# Fitting a nanobody to the helices of a UPF0342 protein

The starting design is a nanobody with loops rich in phenylalanine and leucine, and the model cannot say with confidence where it sits on its target, the UPF0342 protein SAMN02745249_01401 from Carnobacteriaceae. All structures and binding changes here are computational predictions, not laboratory observations.

Target sequence: MANIYDTANQLEGELREAEQYKALAKAYEEIRADEAASEVLTEFQALQQTLYEKQQAGEEISEEEALQAQNVSGKMTENELTMELMEKERALNQVLNDINGIIMKPVQDIYQG

Starting nanobody: DVQLVESGGGLVQAGGSLRLSCAASGFTFSFFDVYWGRQAPGKGREWVSGIYFFDGKTAYASSVKGRFTISRDNAKNTLYLQMNNLKPEDTALYYCAKYELLRLGSIYWGQGTQVTVSS

The predicted pose of the binder on its target:
């Protein structure tokens, strides 16, 4: 009888073979090969880090930072490669969500009795 | 602390309407994809509707399209789901979630609000 950690490792292997995983990996490779897309993604990730740091500090963003976030997200939607990246990431996130729901069901059953 | 607090659930007759709210705090609400999911008894989680932060586009599961409307009020840090023409199969625990794009595994779930649709 395999223990639950062996099952988790098998799941990791199956995730690596999933269409959604491969599509996301390919989307990242295409961005790395395109200078304009790479610059947009880097700008987005830098802003993301700034907002994460404010969240950890319990701070709210300024109106100026909110506008900047909207402008940067606009750049992400205007670039075909970063738009593709976002679509592929959302697809994989849906798979991860579904798996998490399955895993948590026994715990929810205890609470809901 | 990140918090998502759902409200507005209840018991409603088939064909009726409910409006769910999700009050968000502890994060920059406007910088996250946000969505509603639901879980019926004995079933897995189902994505219901979402709003992308970057362009505000909305999306719906086919089972609810035309009946449900998602919206957000960034000034009030609140996500809404207007549910019309409710059916017994809409009975579920409804929860909101936030998701940080390009940070897989960062999804955060609320505790949920129960919606029960009687025939």
């Amino acid at each position: 009888m395999a223990n639950i950690y062996d099952t988790a490792n098998q799941l990791e292997g199956e995730l690596r073979e999933a269409e959604q995983y491969k599509a996301l990996a390919k989307a990242y490779e295409e961005i790395r090969a395109d200078e304009a897309a790479s610059e947009v993604l880097t700008e987005f990730q830098a802003l993301q880090q700034t907002l994460y740091e404010k969240q950890q500090a319990g701070e709210e963003i300024s109106e100026e930072e909110a506008l900047q976030a909207q402008n940067v997200s606009g750049k992400m939607t205007e670039n075909e490669l970063t738009m593709e990246l976002m679509e592929k990431e959302r697809a994989l996130n849906q798979v991860l969500n579904d798996i998490n729901g399955i895993i948590m069901k026994p715990v929810q059953d205890i609470y809901q009795g | 602390d990140v918090q998502l607090v759902e409200s507005g659930g209840g018991l409603v007759q088939a064909g009726g309407s409910l409006r769910l709210s999700c009050a968000a705090s502890g994060f920059t609400f406007s910088f996250f994809d946000v969505y509603w999911g639901r879980q019926a008894p004995g079933k897995g989680r189902e994505w219901v509707s979402g709003i992308y932060f970057f362009d505000g586009k909305t999306a719906y599961a086919s089972s609810v399209k035309g009946r449900f409307t998602i919206s957000r009020d960034n000034a009030k840090n609140t996500l809404y789901l207007q549910m019309n023409n409710l059916k017994p199969e809409d009975t579920a625990l409804y929860y909101c979630a936030k998701y940080e794009l390009l940070r897989l595994g960062s999804i955060y779930w609320g505790q949920g609000t129960q919606v029960t649709v009687s025939s």

Numbering runs sequentially along each chain, not by an antibody scheme. Each trial edits the best design so far.

## The three binding loops

What does putting charges into CDR2 and CDR3 with Y52E+L102R do? It is predicted to weaken binding. Neither version has a reliable placement, so contacts cannot say why.

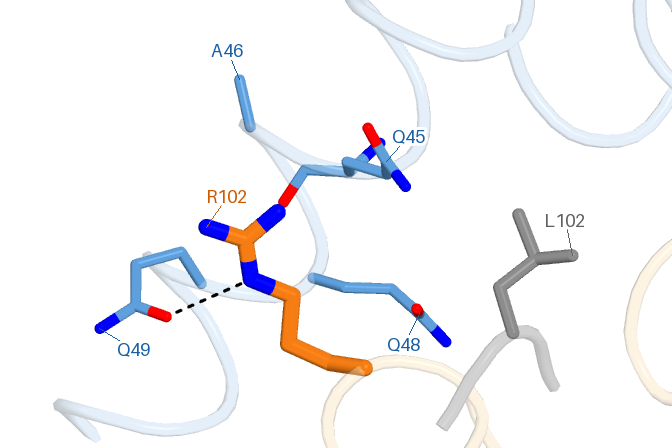
L102R near target Q45, Q48 and Q49, with the old binder laid onto the new pose (old side chain gray, new orange, target blue). These views use one predicted model apiece and draw its polar contacts as dashes; the text counts only contacts that most of the models share.

How does F27S+L102W fare? Predicted binding weakens. One ring leaves CDR1 and another enters CDR3, but the pose remains too uncertain to interpret.

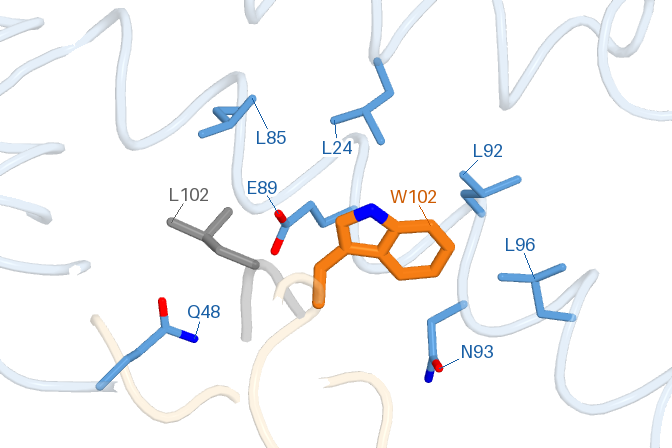
L102W with target L85, E89 and L92.

What if two phenylalanines turn polar, as in F31K+F53Q? This is also predicted to weaken binding. Losing hydrophobic surface may be the cost, though no dependable structure supports that.

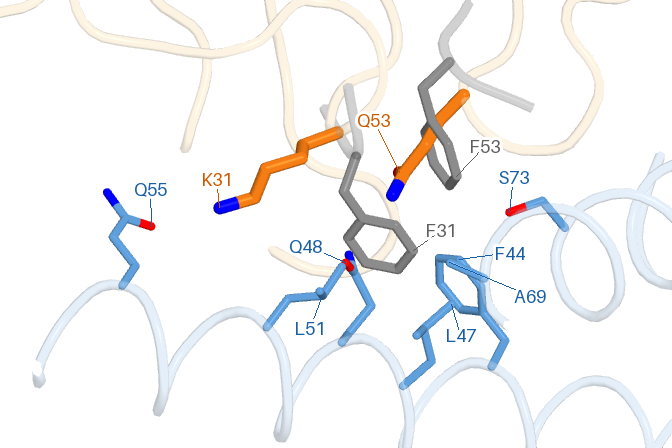
F31K+F53Q with target F44, L47 and S73.

And F53W+F54V+L101F+L104H? The set is predicted to strengthen binding and is carried forward. A clear pose emerges around target F44. Binder W53 lies against target F44, L47 and S73, while binder V54 touches target F44, S73 and M86 and hydrogen-bonds to that serine through its backbone. Binder F101 meets target F44, M76, M86 and E89, with a backbone hydrogen bond to Q48. Binder H104 finds no consistent partner. Larger rings plausibly suit this greasy patch, but no single edit can take the credit.

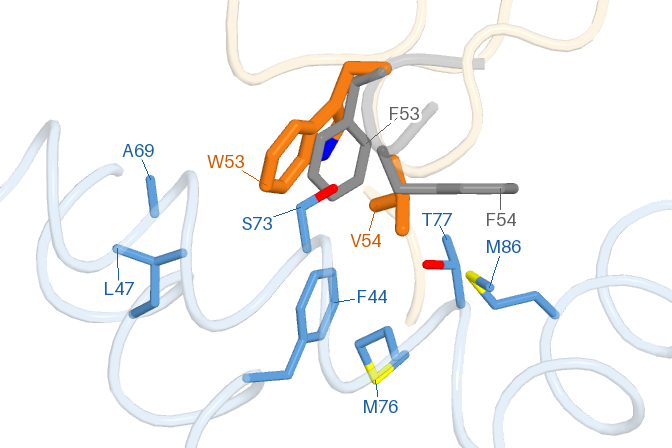
F53W+F54V with target F44, L47, S73 and M86.

## Around the hydrophobic patch

What follows from K57D+L102T? The pair is predicted to weaken binding sharply, and the pose becomes uncertain. Binder K57 had a salt bridge to target E87, which aspartate could repel. Binder L102 rested on target F44, which a smaller, more polar threonine may cover poorly.

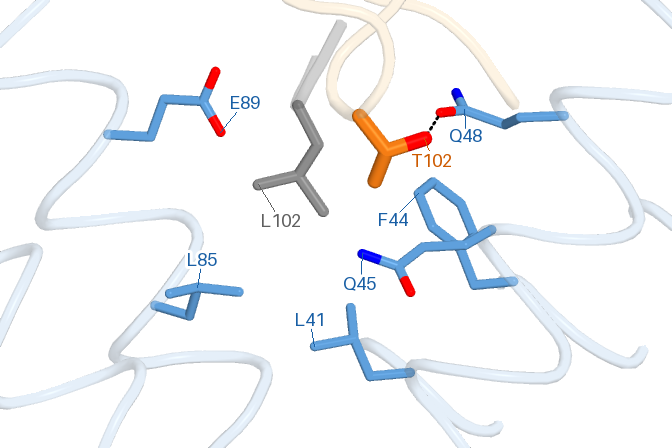
L102T with target L41, F44 and E89.

Does I107D change anything? It is predicted to strengthen binding, and it stays. Both side chains only graze target N97, and binder L102 loses its packing with target F44, so the contacts do not explain the gain. Aspartate may simply suit this polar edge better.

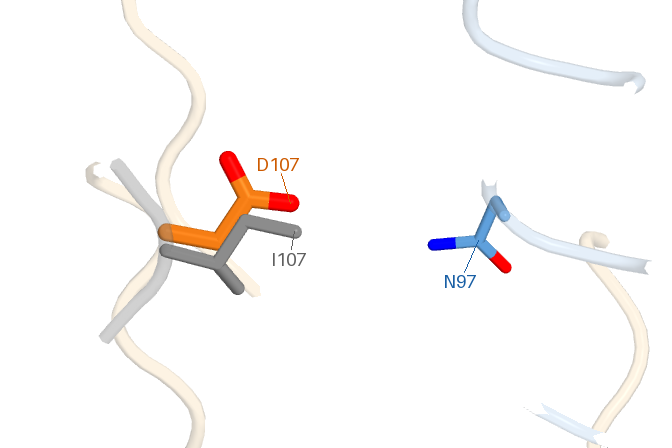
I107D beside target N97.

What about Y52L+R103N? Predicted binding is about unchanged, and the edits are not kept. Leucine leans on target R90 as the tyrosine did. Asparagine gives up the arginine's hydrogen bond to target Q49 and its contact with target Y52, suggesting these are dispensable or offset elsewhere.

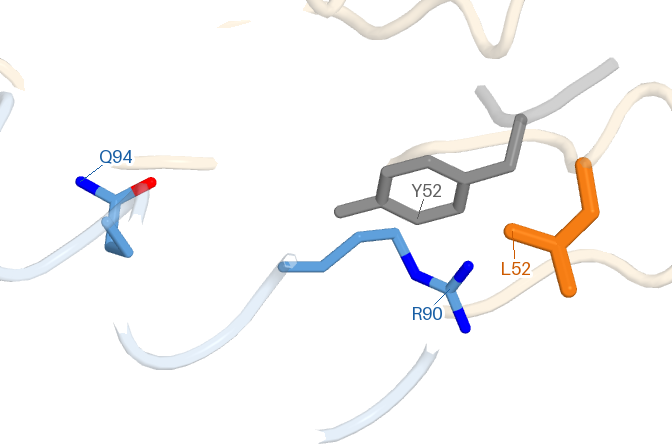
Y52L with target R90 and Q94.

Where does F32Y+H104P lead? It strengthens predicted binding and joins the best design so far. Binder F32 pressed on target L51, whereas tyrosine only brushes that area. Binder H104 had by now formed a hydrogen bond to target E89; proline instead nestles against target E89 and N93. Binder V54 and F101 also gain contact with target M76. Proline may helpfully stiffen CDR3, though its effect is not isolated.

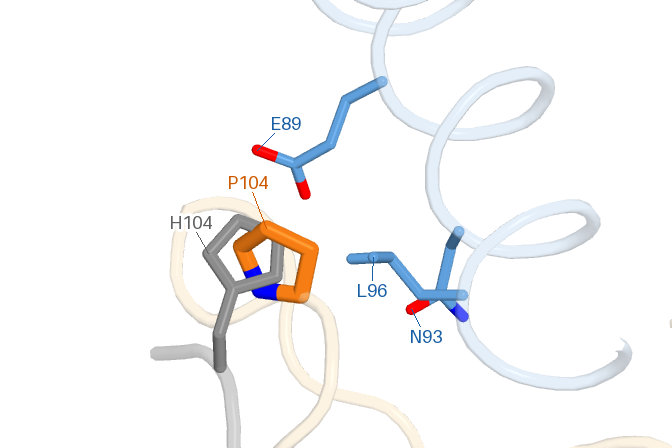
H104P with target E89, N93 and L96.

## The rings facing target F44

How does the smaller ring of F101H compare? Binding is predicted to stay about level, so phenylalanine remains. Histidine keeps target F44 and M86, loses M76 and L85, and hydrogen-bonds to E89. The polar bond may compensate for lost packing.

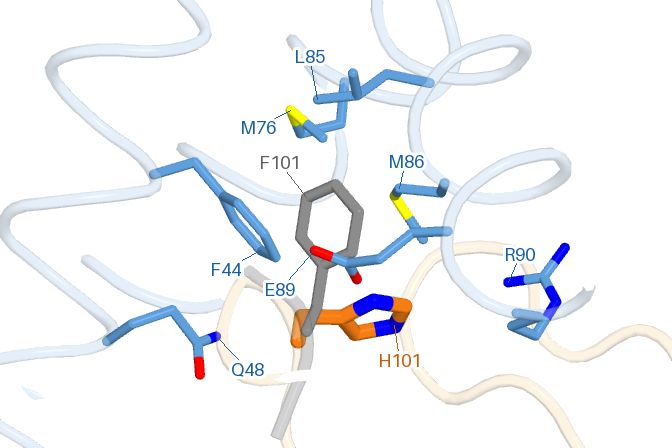
F101H with target F44, M86 and E89.

What happens with W53F+Y99D? A large drop in binding is predicted. Binder W53 spanned target F44, L47, A69 and S73, but phenylalanine reaches only F44. Binder Y99 hydrogen-bonded to target E89, while aspartate bonds to target N93 instead. Either loss could matter.

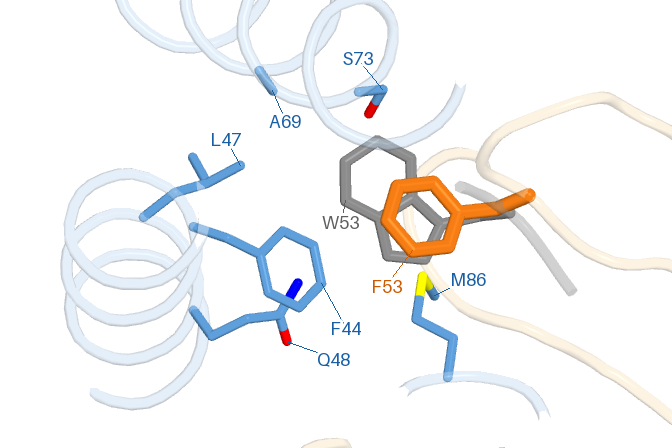
W53F with target F44, L47, A69 and S73.

Is W53I+Y99D any different? It too is predicted to weaken binding greatly. Isoleucine retains only target F44, and binder D99 now sits close to the like charge of target E89. Since both trials include Y99D, the price of shrinking the tryptophan cannot be separated out.

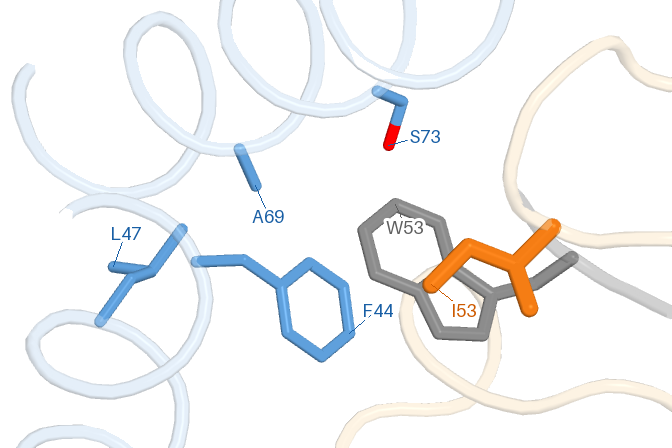
W53I with target F44, L47, A69 and S73.

Then what of Y32M+W53L, which leaves binder Y99 alone? Predicted binding weakens, though less severely. Methionine loses the tyrosine's light contacts, and leucine touches target S73 and M86 but leaves F44 and L47. All three replacements are consistent with this site favoring tryptophan's broad ring.

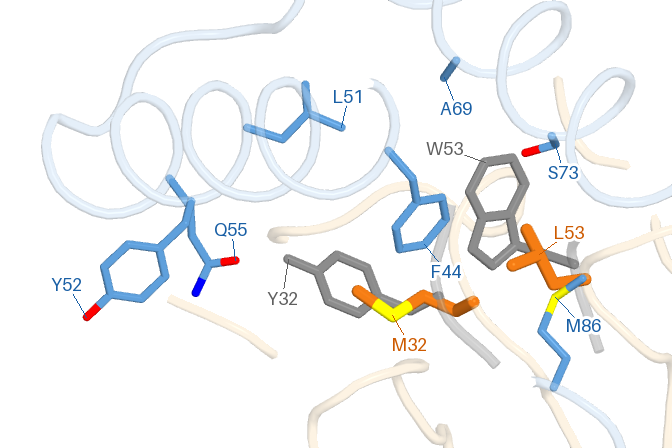
Y32M+W53L with target F44, L51, S73 and M86.

## The flanks near target Q55 and R90

What is the effect of F27V+D55F? It is predicted to weaken binding. Valine scarcely reaches target Q55, where binder F27 rested. The new phenylalanine covers target M76, T77, M83 and M86 but forfeits the aspartate's salt bridge to target R90. Extra hydrophobic contact apparently does not guarantee a gain.

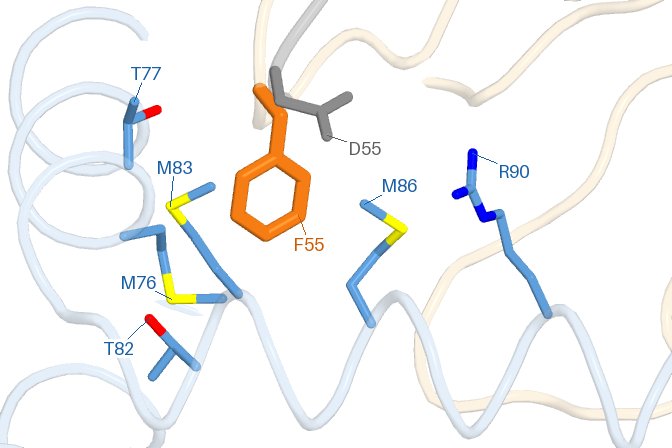
D55F with target M76, M83, M86 and R90.

How about enlarging one ring with Y32W? The model predicts essentially no change in binding, so tyrosine stays. Tryptophan settles onto target Q48 and Y52, but binder V2 and F27 lose target Q55, perhaps an even trade.

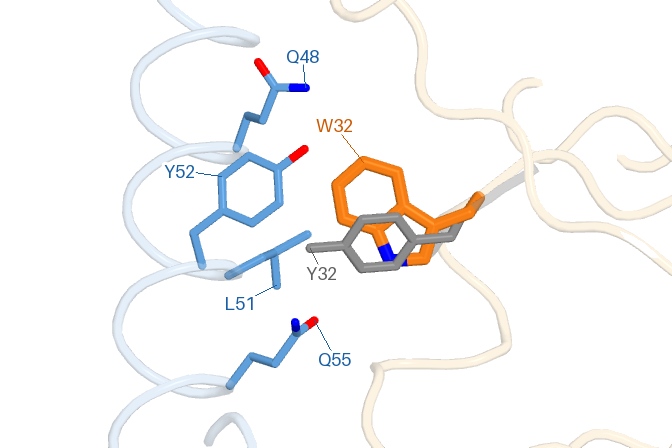
Y32W with target Q48, L51, Y52 and Q55.

What does V54N+D55Q+Y99H+G105L bring? Together the edits are predicted to weaken binding. Asparagine loses valine's contacts with target F44, M76 and M86, and glutamine drops the bridge to target R90. Histidine hydrogen-bonds to target E89 and N93, while leucine exchanges glycine's backbone bond to target N93 for contact with L96 and N100. The CDR2 losses may outweigh any CDR3 gains.

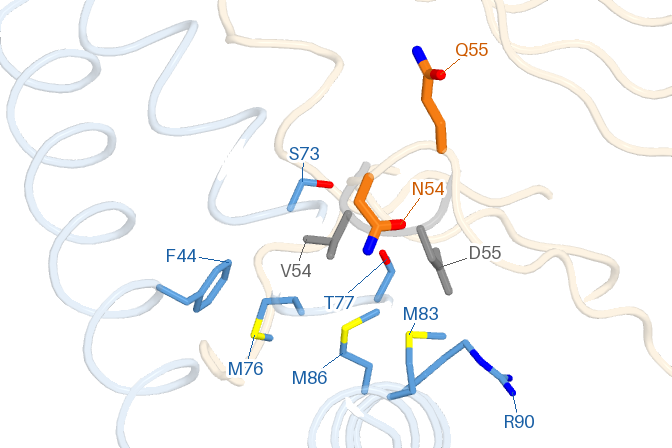
V54N+D55Q with target S73, T77, M83 and R90.

How do two tyrosines, V54Y+F101Y, perform? They weaken predicted binding. Both hydrogen-bond to target R90, but binder D55 loses its salt bridge there. Binder position 54 also leaves target F44, and position 101 leaves target M76 and L85. The new hydroxyl bonds may be poor payment for those losses.

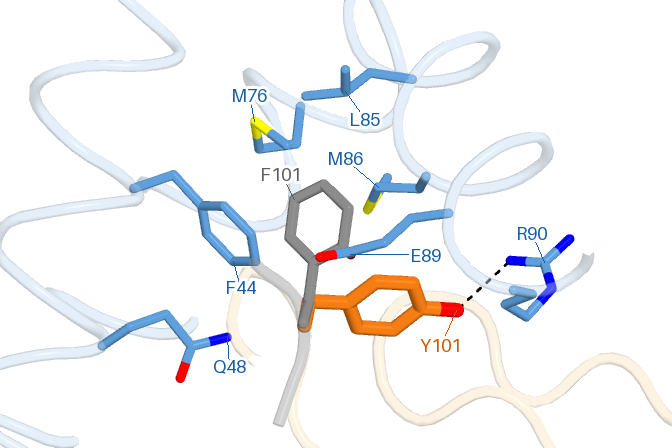
F101Y with target F44, M86 and R90.

And V54E+R103K? This pair is predicted to strengthen binding and is kept. Glutamate gives up valine's contacts with target F44, S73 and M76, lying along T77 and M86 and forming a salt bridge to R90. Binder D33 also pairs with that arginine, and binder W53 gains target M76 and M86. Lysine, like the arginine it replaces, hardly meets the target. Charge pairing is a plausible explanation, although neither edit is tested alone.

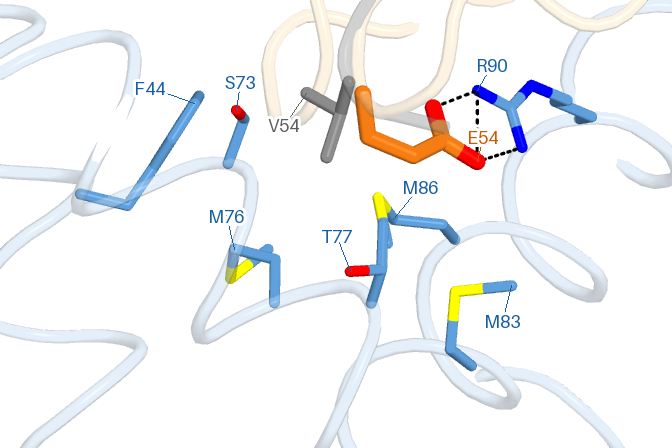
V54E with target T77, M86 and R90.

## The loops around target Q48

What comes of F31Y+E100D+F101Y+K103F? Binding is predicted to weaken substantially, and no trustworthy pose remains. Binder F31 and F101 both lay against target F44, binder E100 hydrogen-bonded to target Q48, and binder K103 only skimmed the surface. Burying hydroxyls or shortening the acid could hurt, but the cause is unresolved.

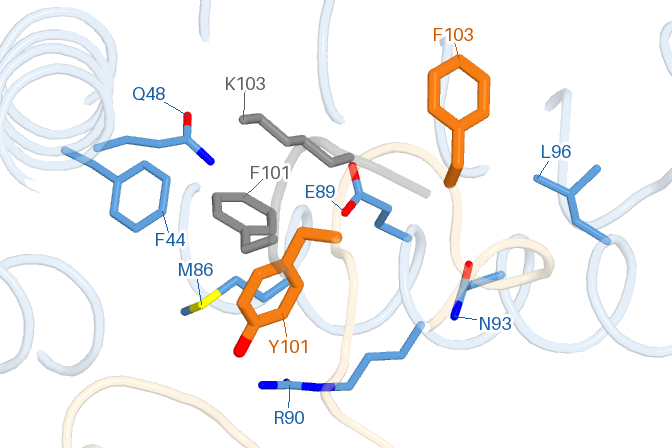
F101Y+K103F near target F44, Q48 and E89, with the variant laid onto the earlier design's pose.

## The whole interface

The best design overall carries F32Y+F53W+F54E+L101F+R103K+L104P+I107D. It is predicted to bind far more strongly than the start, with a confidently modelled interface.

Final nanobody: DVQLVESGGGLVQAGGSLRLSCAASGFTFSFYDVYWGRQAPGKGREWVSGIYWEDGKTAYASSVKGRFTISRDNAKNTLYLQMNNLKPEDTALYYCAKYEFLKPGSDYWGQGTQVTVSS

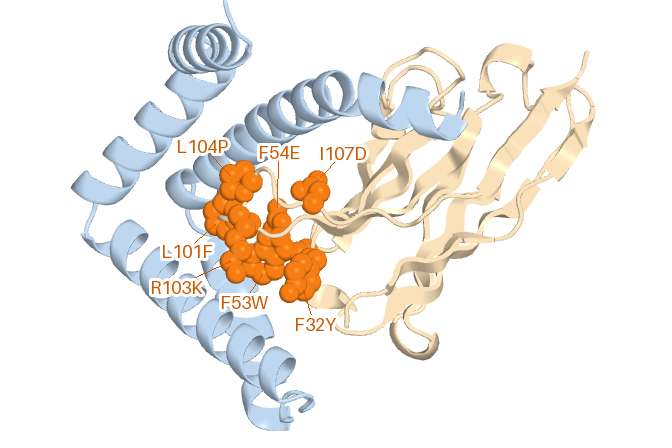
The final complex, with the target pale blue, the binder pale orange and side chains that differ from the start as orange spheres.

The predictions favor a hydrophobic center with a well-matched polar rim. Binder F31, W53, F101 and L102 surround target F44, with the tryptophan and F101 also covering target M76 and M86. Binder position 53 appears to want a broad ring, and position 101 takes phenylalanine or histidine.

Around that center, the favored design has acids at binder positions 33 and 54, beside binder Y52, to meet target R90. Binder Y99 hydrogen-bonds to target E89, binder E100 to target Q48, and binder Y35 and D107 to target N97. Compact binder P104 and G105 fit against target N93.

The changes to avoid, all seen only in combination, are shrinking binder W53, placing an acid at binder position 99 near target E89, adding a hydroxyl to binder F101, and replacing binder F31 or L102 with something more polar.